# Side-chain swaps in a nanobody modelled against CheW

The target is the chemotaxis protein CheW from a Bacillota bacterium.

Target sequence: MLKQFVVFQLEDELYGIDIHQVMRIEKMLPLTRVPNAPSFVIGVCNLRGSVVPVIDLKKRLALPSRQDENAKIIIVNAGKQVVGMTIDATVDVSSIESDEIEPSPALVTGIDAQFIQGVAKISNRLLIILDMERVLTVDQFNVLENMD

Starting nanobody, numbered sequentially along the chain: QVQLVESGGGVVQPGRSLRLSCAASGSGVYINWMGWYRQAPGKQRELVASINIEGGNTNYADSVKGRFTISRDNSKNTMYLQMNSLKPEDTAVYYCYAFVYWDSPGDGIDVAVYWGQGTQVTVSS

Co-folded model of the target and the binder:
């Protein structure tokens, strides 16, 4: 099955999200902090009258998190709700056959395999495909439900 | 803002042809990729074909290679899917999509994914 991914960057690595789950990518929005939220939750923003939670994706994936004034927010539809996630840059769209997506070896990515759907090669680089349901855990859902 | 309008769906017999169109409207947009997904009843939505802005990079699902041809007319911001030798397995709702860069003064570059409403293709004997 042929799949298409929106490709973006965190630090020096490429990450992908199924294009069906991606709504848009915007510049950083003003955020309101949420008390007692998990550390990877930066806050909430107002997106066209709706309260949208925003997470620090690097922190969620236990990656080094650097302050970047040029960071962007990728807005995704995670089934039950719309969530914003910080990213360093948008790259492109890649088309990949599902049988070319291999299981993630933890040694190669340094990211907990539960967050990764798989990995694929694009040109000379590794694409890390995220499992958005796993990235948004039960703890995250409880916080988001209580914000409403 | 971009709107995508599909046309060309319908009911046909096996072995016949259809041509789908997807017209994109909006000013000041740079449409990097366009393509077609389809969804049959009880199945996941699957990529059928995609094409980049230059027209030189095309992708096709194995199930449609040699039968379907994607093209675009950048002067009209319109994408086409020529579907030849249609089979009952091609029965689905066909959705066009566009991956758009939006260069807004003062706001920087925005990226958005737009979807059409879908057009039904039914191939029945």
């Amino acid at each position: 099955m042929l799949k298409q991914f929106v490709v973006f960057q965190l630090e020096d690595e490429l990450y992908g999200i199924d294009i069906h789950q991606v709504m848009r990518i915007e510049k950083m929005l003003p955020l309101t902090r949420v008390p007692n939220a998990p550390s990877f939750v930066i806050g909430v923003c107002n997106l066209r009258g709706s309260v949208v939670p925003v997470i620090d994706l690097k922190k969620r994936l236990a990656l080094p998190s650097r302050q970047d004034e040029n960071a962007k927010i990728i807005i995704v539809n995670a089934g039950k709700q719309v969530v914003g996630m910080t990213i360093d840059a948008t790259v492109d769209v890649s088309s990949i056959e599902s049988d070319e997506i291999e299981p993630s070896p933890a040694l190669v990515t340094g990211i907990d395999a539960q967050f990764i759907q798989g990995v694929a090669k694009i040109s000379n680089r590794l694409l890390i495909i995220l499992d958005m349901e796993r990235v948004l855990t039960v703890d995250q859902f409880n916080v988001l439900e209580n914000m409403d | 803002q971009v709107q995508l309008v599909e046309s060309g769906g319908g009911v046909v017999q096996p072995g016949r042809s259809l041509r789908l169109s997807c017209a994109a409207s909006g000013s000041g947009v740079y449409i990097n990729w366009m393509g077609w997904y389809r969804q049959a009843p009880g199945k996941q939505r699957e990529l059928v074909a995609s094409i980049n802005i230059e027209g030189g990079n095309t992708n096709y699902a194995d199930s449609v290679k040699g039968r379907f041809t994607i093209s675009r007319d950048n002067s009209k911001n319109t994408m086409y899917l020529q579907m030849n030798s249609l089979k009952p397995e091609d029965t689905a709702v066909y959705y066009c999509y566009a991956f758009v860069y939006w260069d807004s003064p003062g706001d920087g570059i925005d990226v958005a994914v737009y979807w059409g409403q879908g057009t039904q293709v039914t191939v029945s004997s």

All structures and outcomes here are model predictions, and none has been checked by experiment.

## Round 1: S50R

Binder Ser50, in CDR2, hydrogen-bonds to target Gln4 and is swapped for arginine. Predicted affinity is much lower than for the parent sequence (the best design so far, here the starting one), which is kept. The variant cannot be placed reliably on the target. A long, charged side chain probably does not fit where serine sits.

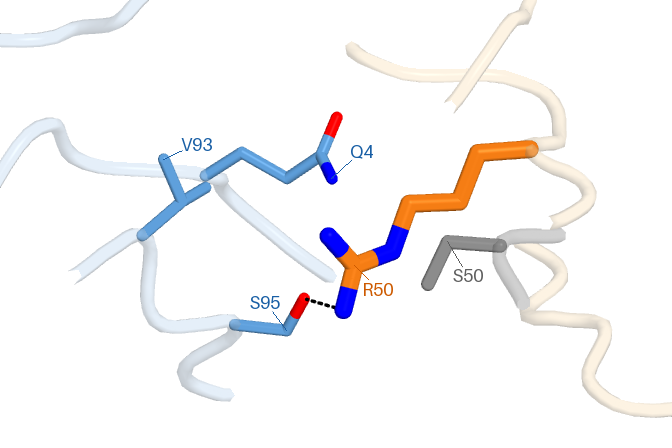
S50R near target Gln4, Val93 and Ser95, with the old side chain in gray, the new one in orange and target residues in blue. Only one of the repeated predictions is pictured each time, with dashes for its possible hydrogen bonds; only those that persist from model to model count as bonds in the text.

## Round 2: D107G

In CDR3, binder Asp107 forms a salt bridge with target Lys27. Replacing it with glycine is expected to hurt greatly, and the swap is dropped. No dependable binding geometry emerges. Glycine removes the negative charge that complements the lysine, which may account for the loss.

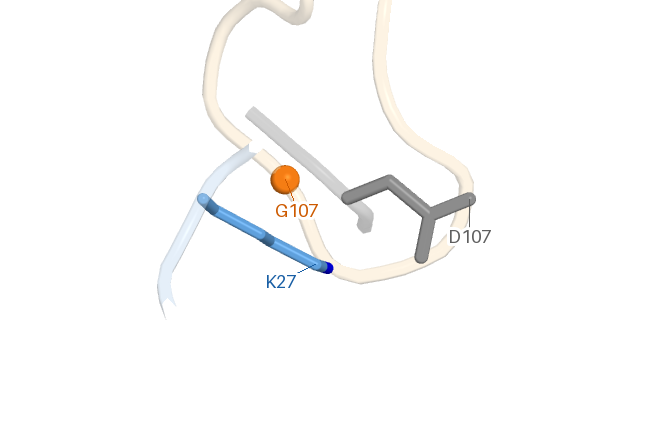
D107G beside target Lys27.

## Round 3: V111I

Binder Val111, in CDR3, rests against target Ile25 and shares a backbone hydrogen bond with it. Isoleucine leaves predicted affinity about the same, so the parent sequence stays.

Ile111 keeps both interactions and reaches target Thr90, while binder Asp110 gains contacts with target Ile25 and Thr90. Elsewhere, binder Trp33, Ser50 and Tyr97 lose contact with target Val93, Gln4 and Ile19, respectively. The gains and losses may cancel.

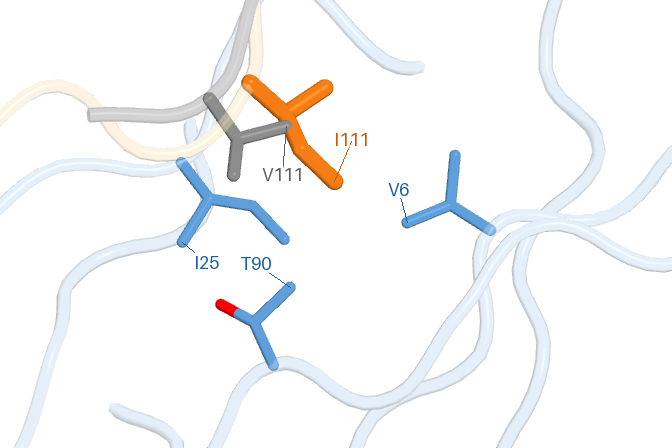
V111I with target Val6, Ile25 and Thr90.

## Round 4: V113S

The side chain of binder Val113, also in CDR3, nestles against target Ile19 and Val22, and its backbone hydrogen-bonds to that of target Met23. Serine is predicted to weaken binding sharply and is not kept. The modelled complex becomes uncertain, plausibly because a small polar group covers this hydrophobic patch poorly.

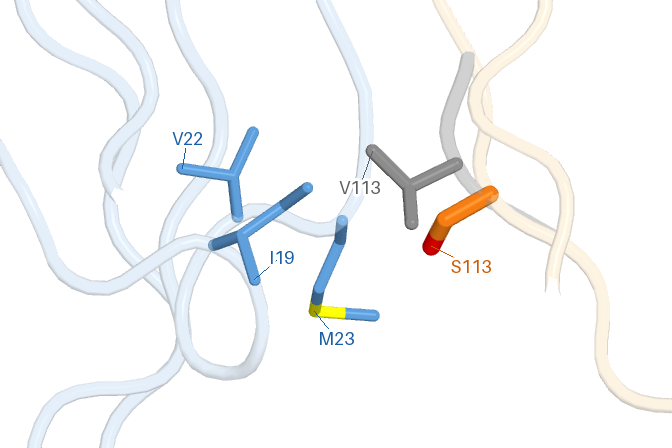
V113S facing target Ile19, Val22 and Met23.

## Round 5: V113L

Leucine now replaces binder Val113, the residue lying against target Ile19 and Val22. This swap is computed to be strongly unfavorable, and valine remains. Again no reliable arrangement is found. Hydrophobicity alone is evidently not enough: the site may need valine's compact shape, whose branching next to the backbone also suits an extended chain.

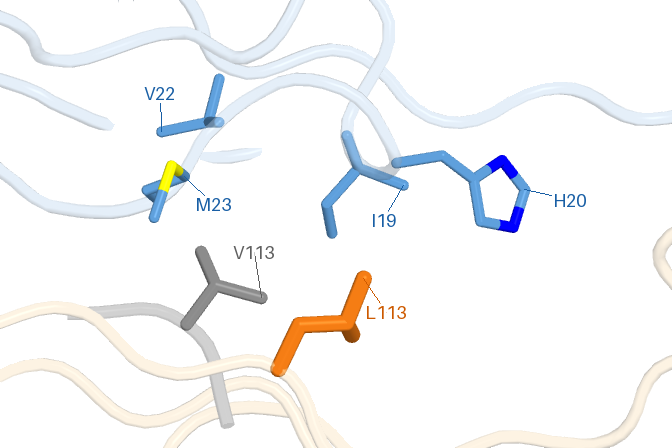
V113L among target Ile19, His20, Val22 and Met23.

## Round 6: D107A

Binder Asp107, the salt-bridge partner of target Lys27, becomes alanine. The swap is expected to reduce affinity greatly and is discarded. Ala107 makes a backbone hydrogen bond to target Lys72, but the salt bridge is gone. Since alanine and glycine both fare badly, the missing carboxylate is a likelier cause than glycine's flexibility.

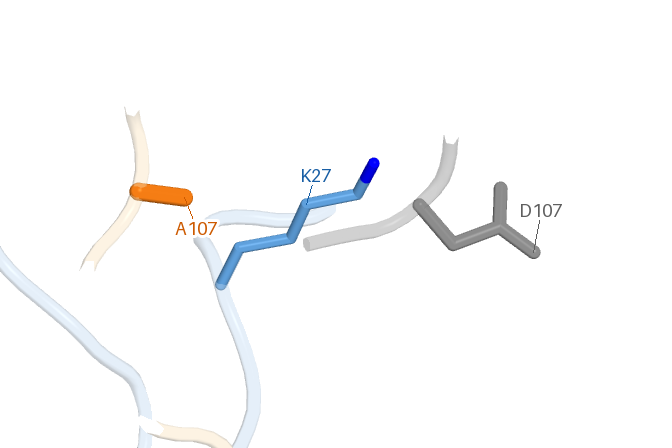
D107A and target Lys27, with the old binder superimposed on the new pose.

## Round 7: S50H

Histidine takes the place of binder Ser50, which hydrogen-bonds to target Gln4. Predicted affinity is far lower, and the parent sequence is unchanged.

His50 lies against target Gln4 and hydrogen-bonds to both it and target Ser95. However, binder Trp33 loses contact with target Val93, and binder Phe99 with target Val6. As with arginine, bulk is the likely problem, and added polar contacts do not appear to repay the lost hydrophobic packing.

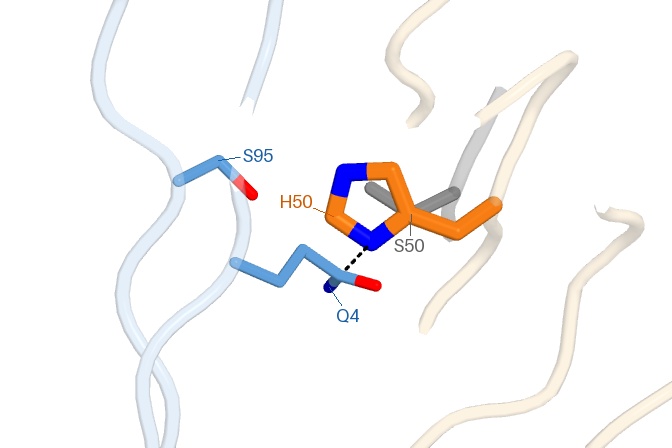
S50H with target Gln4 and Ser95.

## Round 8: Y101H

Binder Tyr101, in CDR3, has no persistent contact with the target and is swapped for histidine. This is expected to enhance affinity, and the variant becomes the parent sequence. His101 only grazes target Thr90 and Val91, so direct contacts do not explain the gain. The smaller ring might let the loop settle more favorably.

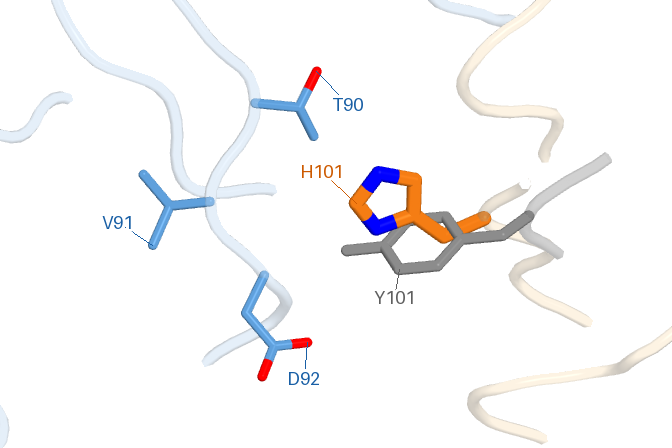
Y101H near target Thr90, Val91 and Asp92.

## Round 9: D110S

In the new parent sequence, binder Asp110 of CDR3 shares a backbone hydrogen bond with target Ile25, touches Ile25 and Lys72, and forms a salt bridge with that lysine. A swap to serine is predicted to weaken binding and is set aside. Ser110 makes only glancing contact with target Ile25, Glu26 and Lys72. Losing the charge pair probably loosens this stretch of the loop.

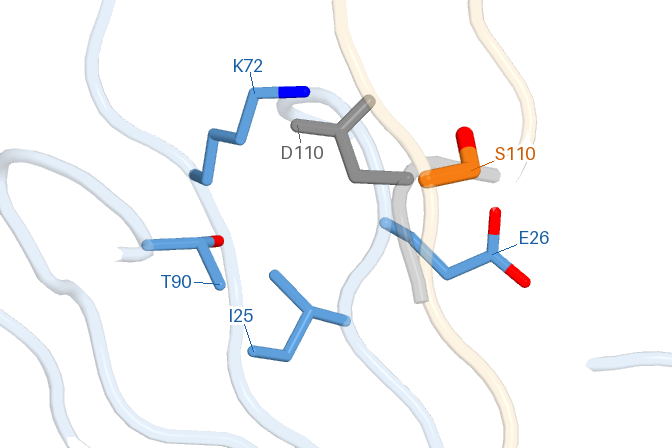
D110S with target Ile25, Glu26, Lys72 and Thr90.

## Round 10: V113A

Alanine shortens binder Val113, which covers target Ile19 and Val22 and pairs with the backbone of target Met23. The swap is expected to hurt severely, so it is not adopted. The model gives no trustworthy complex. A methyl group is probably too small for the patch, and with leucine also unfavorable, the size tolerance looks narrow.

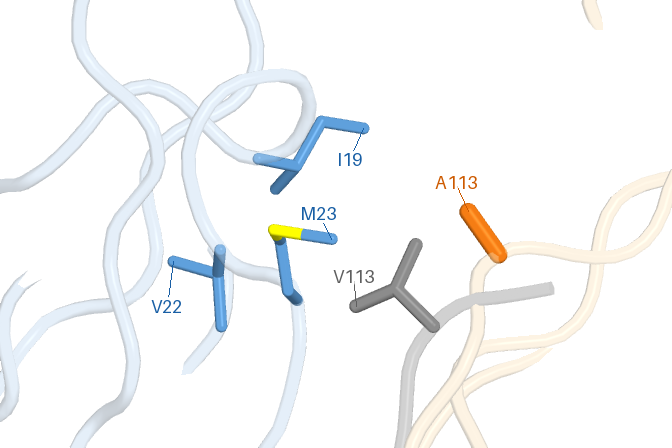
V113A opposite target Ile19, Val22 and Met23.

## Round 11: S50G

Glycine removes the side chain with which binder Ser50 hydrogen-bonds to target Gln4. The result is computed to be unfavorable, and serine stays.

Gly50 makes no lasting target contact. Binder Asn59 trades target Ser95 for Leu2, while binder Arg45 and Ile109 lose contact with target His20 and Glu26, respectively. Taken with the larger penalties for arginine and histidine, this suggests the position needs to be small and also benefits from a polar group.

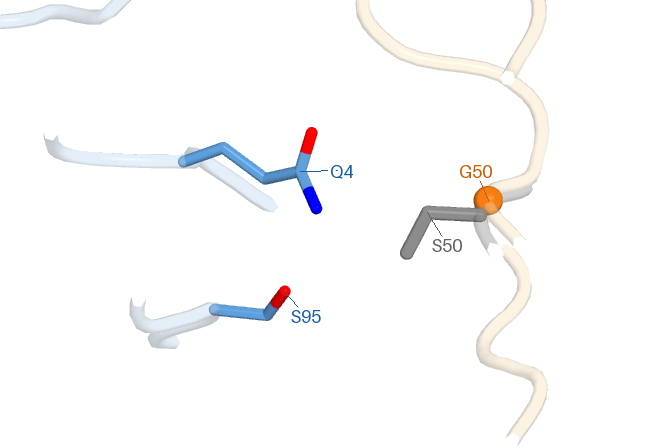
S50G near target Gln4 and Ser95.

## Round 12: V111L

Binder Val111, which touches target Ile25 through both side chain and backbone, becomes leucine. Predicted affinity is lower, and the swap is left behind. Leu111 retains those interactions and adds target Thr90, while binder Arg45 loses contact with target His20. Isoleucine makes the same local contacts without a penalty, albeit in an earlier parent sequence, so these contacts do not explain the drop.

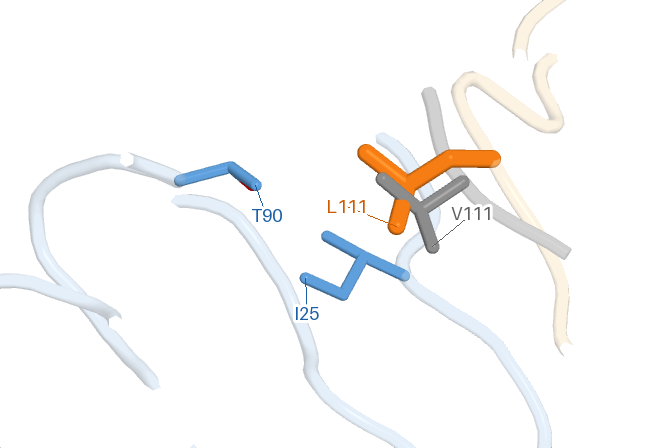
V111L against target Ile25 and Thr90.

## Round 13: I109Q

Binder Ile109, in CDR3, leans on target Glu26 and Arg48. Glutamine here is expected to reduce affinity and is not carried forward.

Gln109 gives up those contacts and makes a backbone hydrogen bond to target Lys72. Binder Gly108 and Asp110 lose their backbone pairing with target Lys27 and Ile25, respectively, and Asp110 no longer rests against Lys72. The branched, nonpolar isoleucine may help hold the loop along the target.

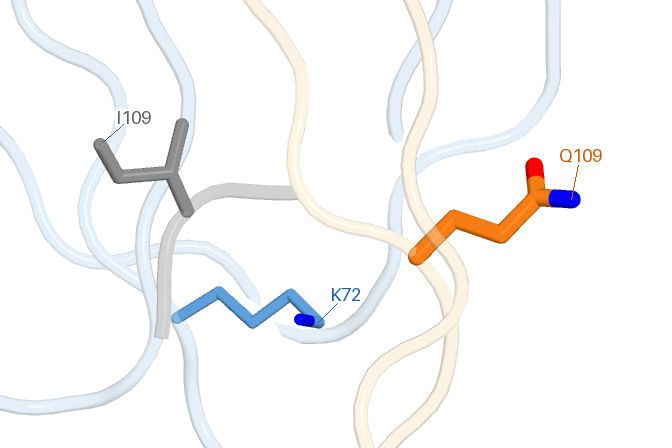
I109Q and target Lys72, with the old binder overlaid on the new pose.

## Round 14: V111Y

Tyrosine is introduced at binder Val111, next to target Ile25. The swap is predicted to strengthen binding, and the parent sequence now carries Y101H/V111Y.

Tyr111 keeps the backbone bond and packing with target Ile25 and extends to Thr90. Binder Ile109 exchanges its contact with target Glu26 for a backbone hydrogen bond to target Lys72, and binder Asp110 moves against Glu26 despite their like charges. Binder Phe99 loses contact with target Val6, and binder Gly108 its backbone bond to target Lys27. Isoleucine and leucine also reach Thr90, so that contact alone cannot explain the gain; the loop's rearrangement may contribute.

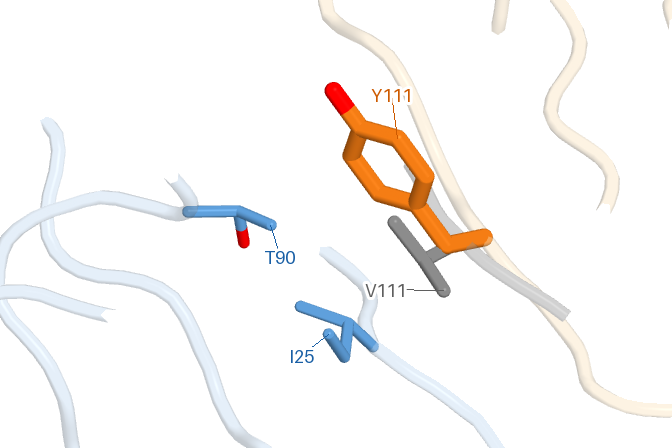
V111Y against target Ile25 and Thr90.

## Round 15: Y114F

Binder Tyr114, in CDR3, only brushes target Arg24. Removing its hydroxyl by a swap to phenylalanine makes little difference to predicted affinity, and tyrosine is retained.

Phe114 has no consistent target contact. Binder Phe99 returns to target Val6, and binder Gly108 and Asp110 regain backbone bonds to target Lys27 and Ile25, while the Ile109 bond to target Lys72 and the Asp110 contact with target Glu26 disappear. The hydroxyl seems dispensable, and the two loop arrangements appear comparable.

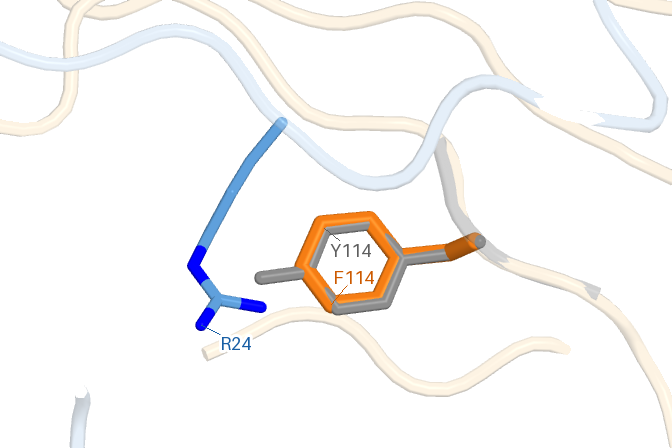
Y114F near target Arg24.

## Round 16: V113P

Proline replaces binder Val113, which contacts target Ile19 and Val22 and hydrogen-bonds to the backbone of target Met23. Predicted affinity is much lower, and the parent sequence stands.

The binder shifts, leaving Pro113 touching only target Met23. Binder Trp33 loses its hydrogen bond to target Asp92 and moves onto Gln4 and Ile19. Binder Tyr37 leaves Ile19 and bonds to Gln4, which binder Ser50 releases. Proline lacks a backbone NH, which probably disrupts strand pairing on top of the loss of valine's fit.

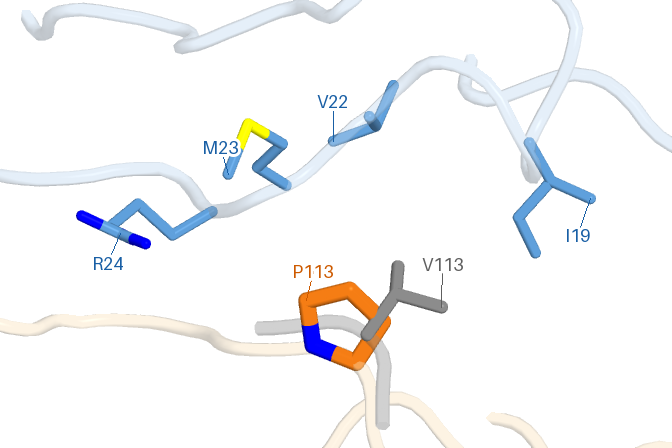
V113P with target Ile19, Val22, Met23 and Arg24.

## Round 17: Y111E

Binder Tyr111, which pairs with the backbone of target Ile25 and lies across Ile25 and Thr90, becomes glutamate. Affinity is expected to stay about level, so the parent sequence keeps tyrosine.

Glu111 preserves these contacts and adds a hydrogen bond to target Thr90. Among other adjustments, binder Phe99 regains target Val6, binder Tyr37 moves from target Ile19 to His20, and binder Asp110 is no longer close to the like charge of target Glu26. An aromatic ring is apparently not required. A long side chain with a polar end may be what suits this site, distinguishing tyrosine and glutamate from the aliphatic residues.

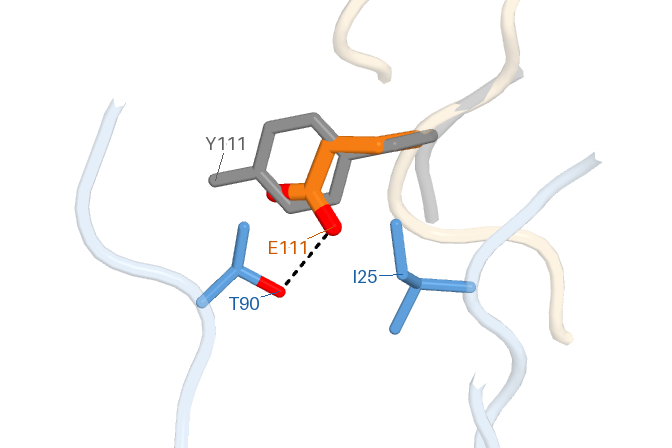
Y111E beside target Ile25 and Thr90.

## Round 18: Y97E

Binder Tyr97, in CDR3, hydrogen-bonds to target Gln4 and touches target Ile19. A swap to glutamate is computed to be roughly neutral and is not taken up.

Glu97 still touches Ile19 but hydrogen-bonds to target His20 instead. Binder Tyr37 leaves Ile19 and also bonds to His20, binder Trp33 trades its bond to target Asp92 for packing against Gln4 and Ile19, and binder Ser50 loses its bond to Gln4. The new interactions seem to offset the lost ones.

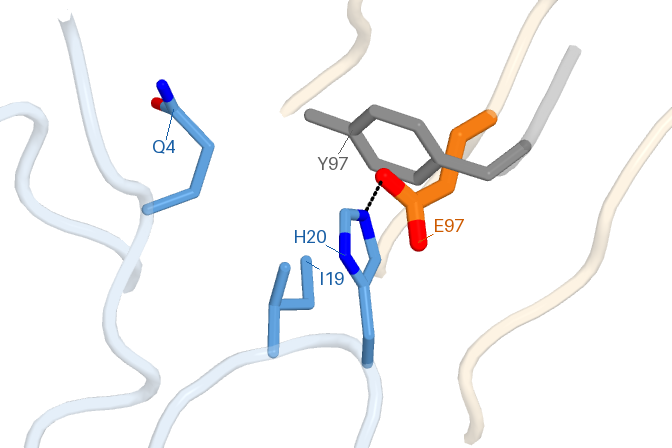
Y97E among target Gln4, Ile19 and His20.

## The final design

The best design overall carries Y101H/V111Y. Its predicted affinity is far higher than that of the starting nanobody, and its interface is modelled with confidence.

Final sequence: QVQLVESGGGVVQPGRSLRLSCAASGSGVYINWMGWYRQAPGKQRELVASINIEGGNTNYADSVKGRFTISRDNSKNTMYLQMNSLKPEDTAVYYCYAFVHWDSPGDGIDYAVYWGQGTQVTVSS

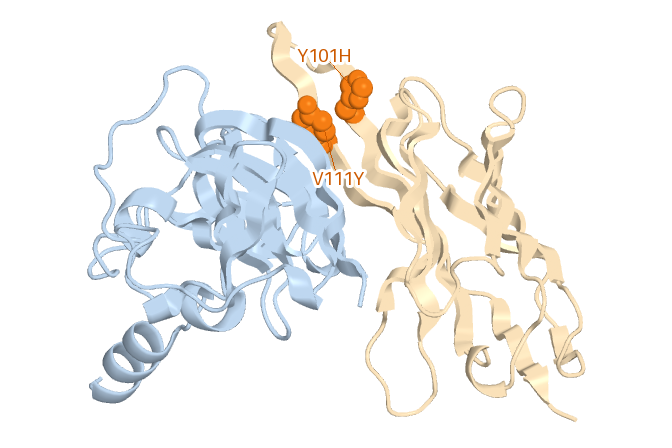
The whole final complex, with the target in pale blue, the binder in pale orange and the side chains changed by Y101H/V111Y as orange spheres.

## What the predictions favor against CheW

The predictions favor a CDR3 that runs along the target strand from Met23 to Ile25, held by backbone hydrogen bonds from binder positions 113 and 111. Position 113 needs valine against target Ile19 and Val22; the smaller and larger residues tried, and proline, all carry large predicted penalties. Position 111 is more permissive, doing best with tyrosine or glutamate reaching target Thr90, whereas leucine is unfavorable.

Aspartate is favored at binder positions 107 and 110, near target Lys27 and Lys72, although the Asp107 salt bridge is not among the final design's contacts. Isoleucine is preferred to glutamine at binder position 109, and histidine to tyrosine at 101. Binder position 50 favors a small polar residue facing target Gln4, with bulky side chains especially to be avoided. Binder positions 97 and 114 tolerate the swaps tried.

The rest of the modelled interface is untested by swaps. It includes binder Trp33 on target Asp92 and Val93, binder Tyr37 and Phe99 on target Ile19, binder Arg45 and Trp115 on target His20, and binder Leu47 along target Leu2 to Gln4. Overall, the predictions favor preserving close hydrophobic fit and the loop's charge pairs over adding a hydrogen bond at their expense.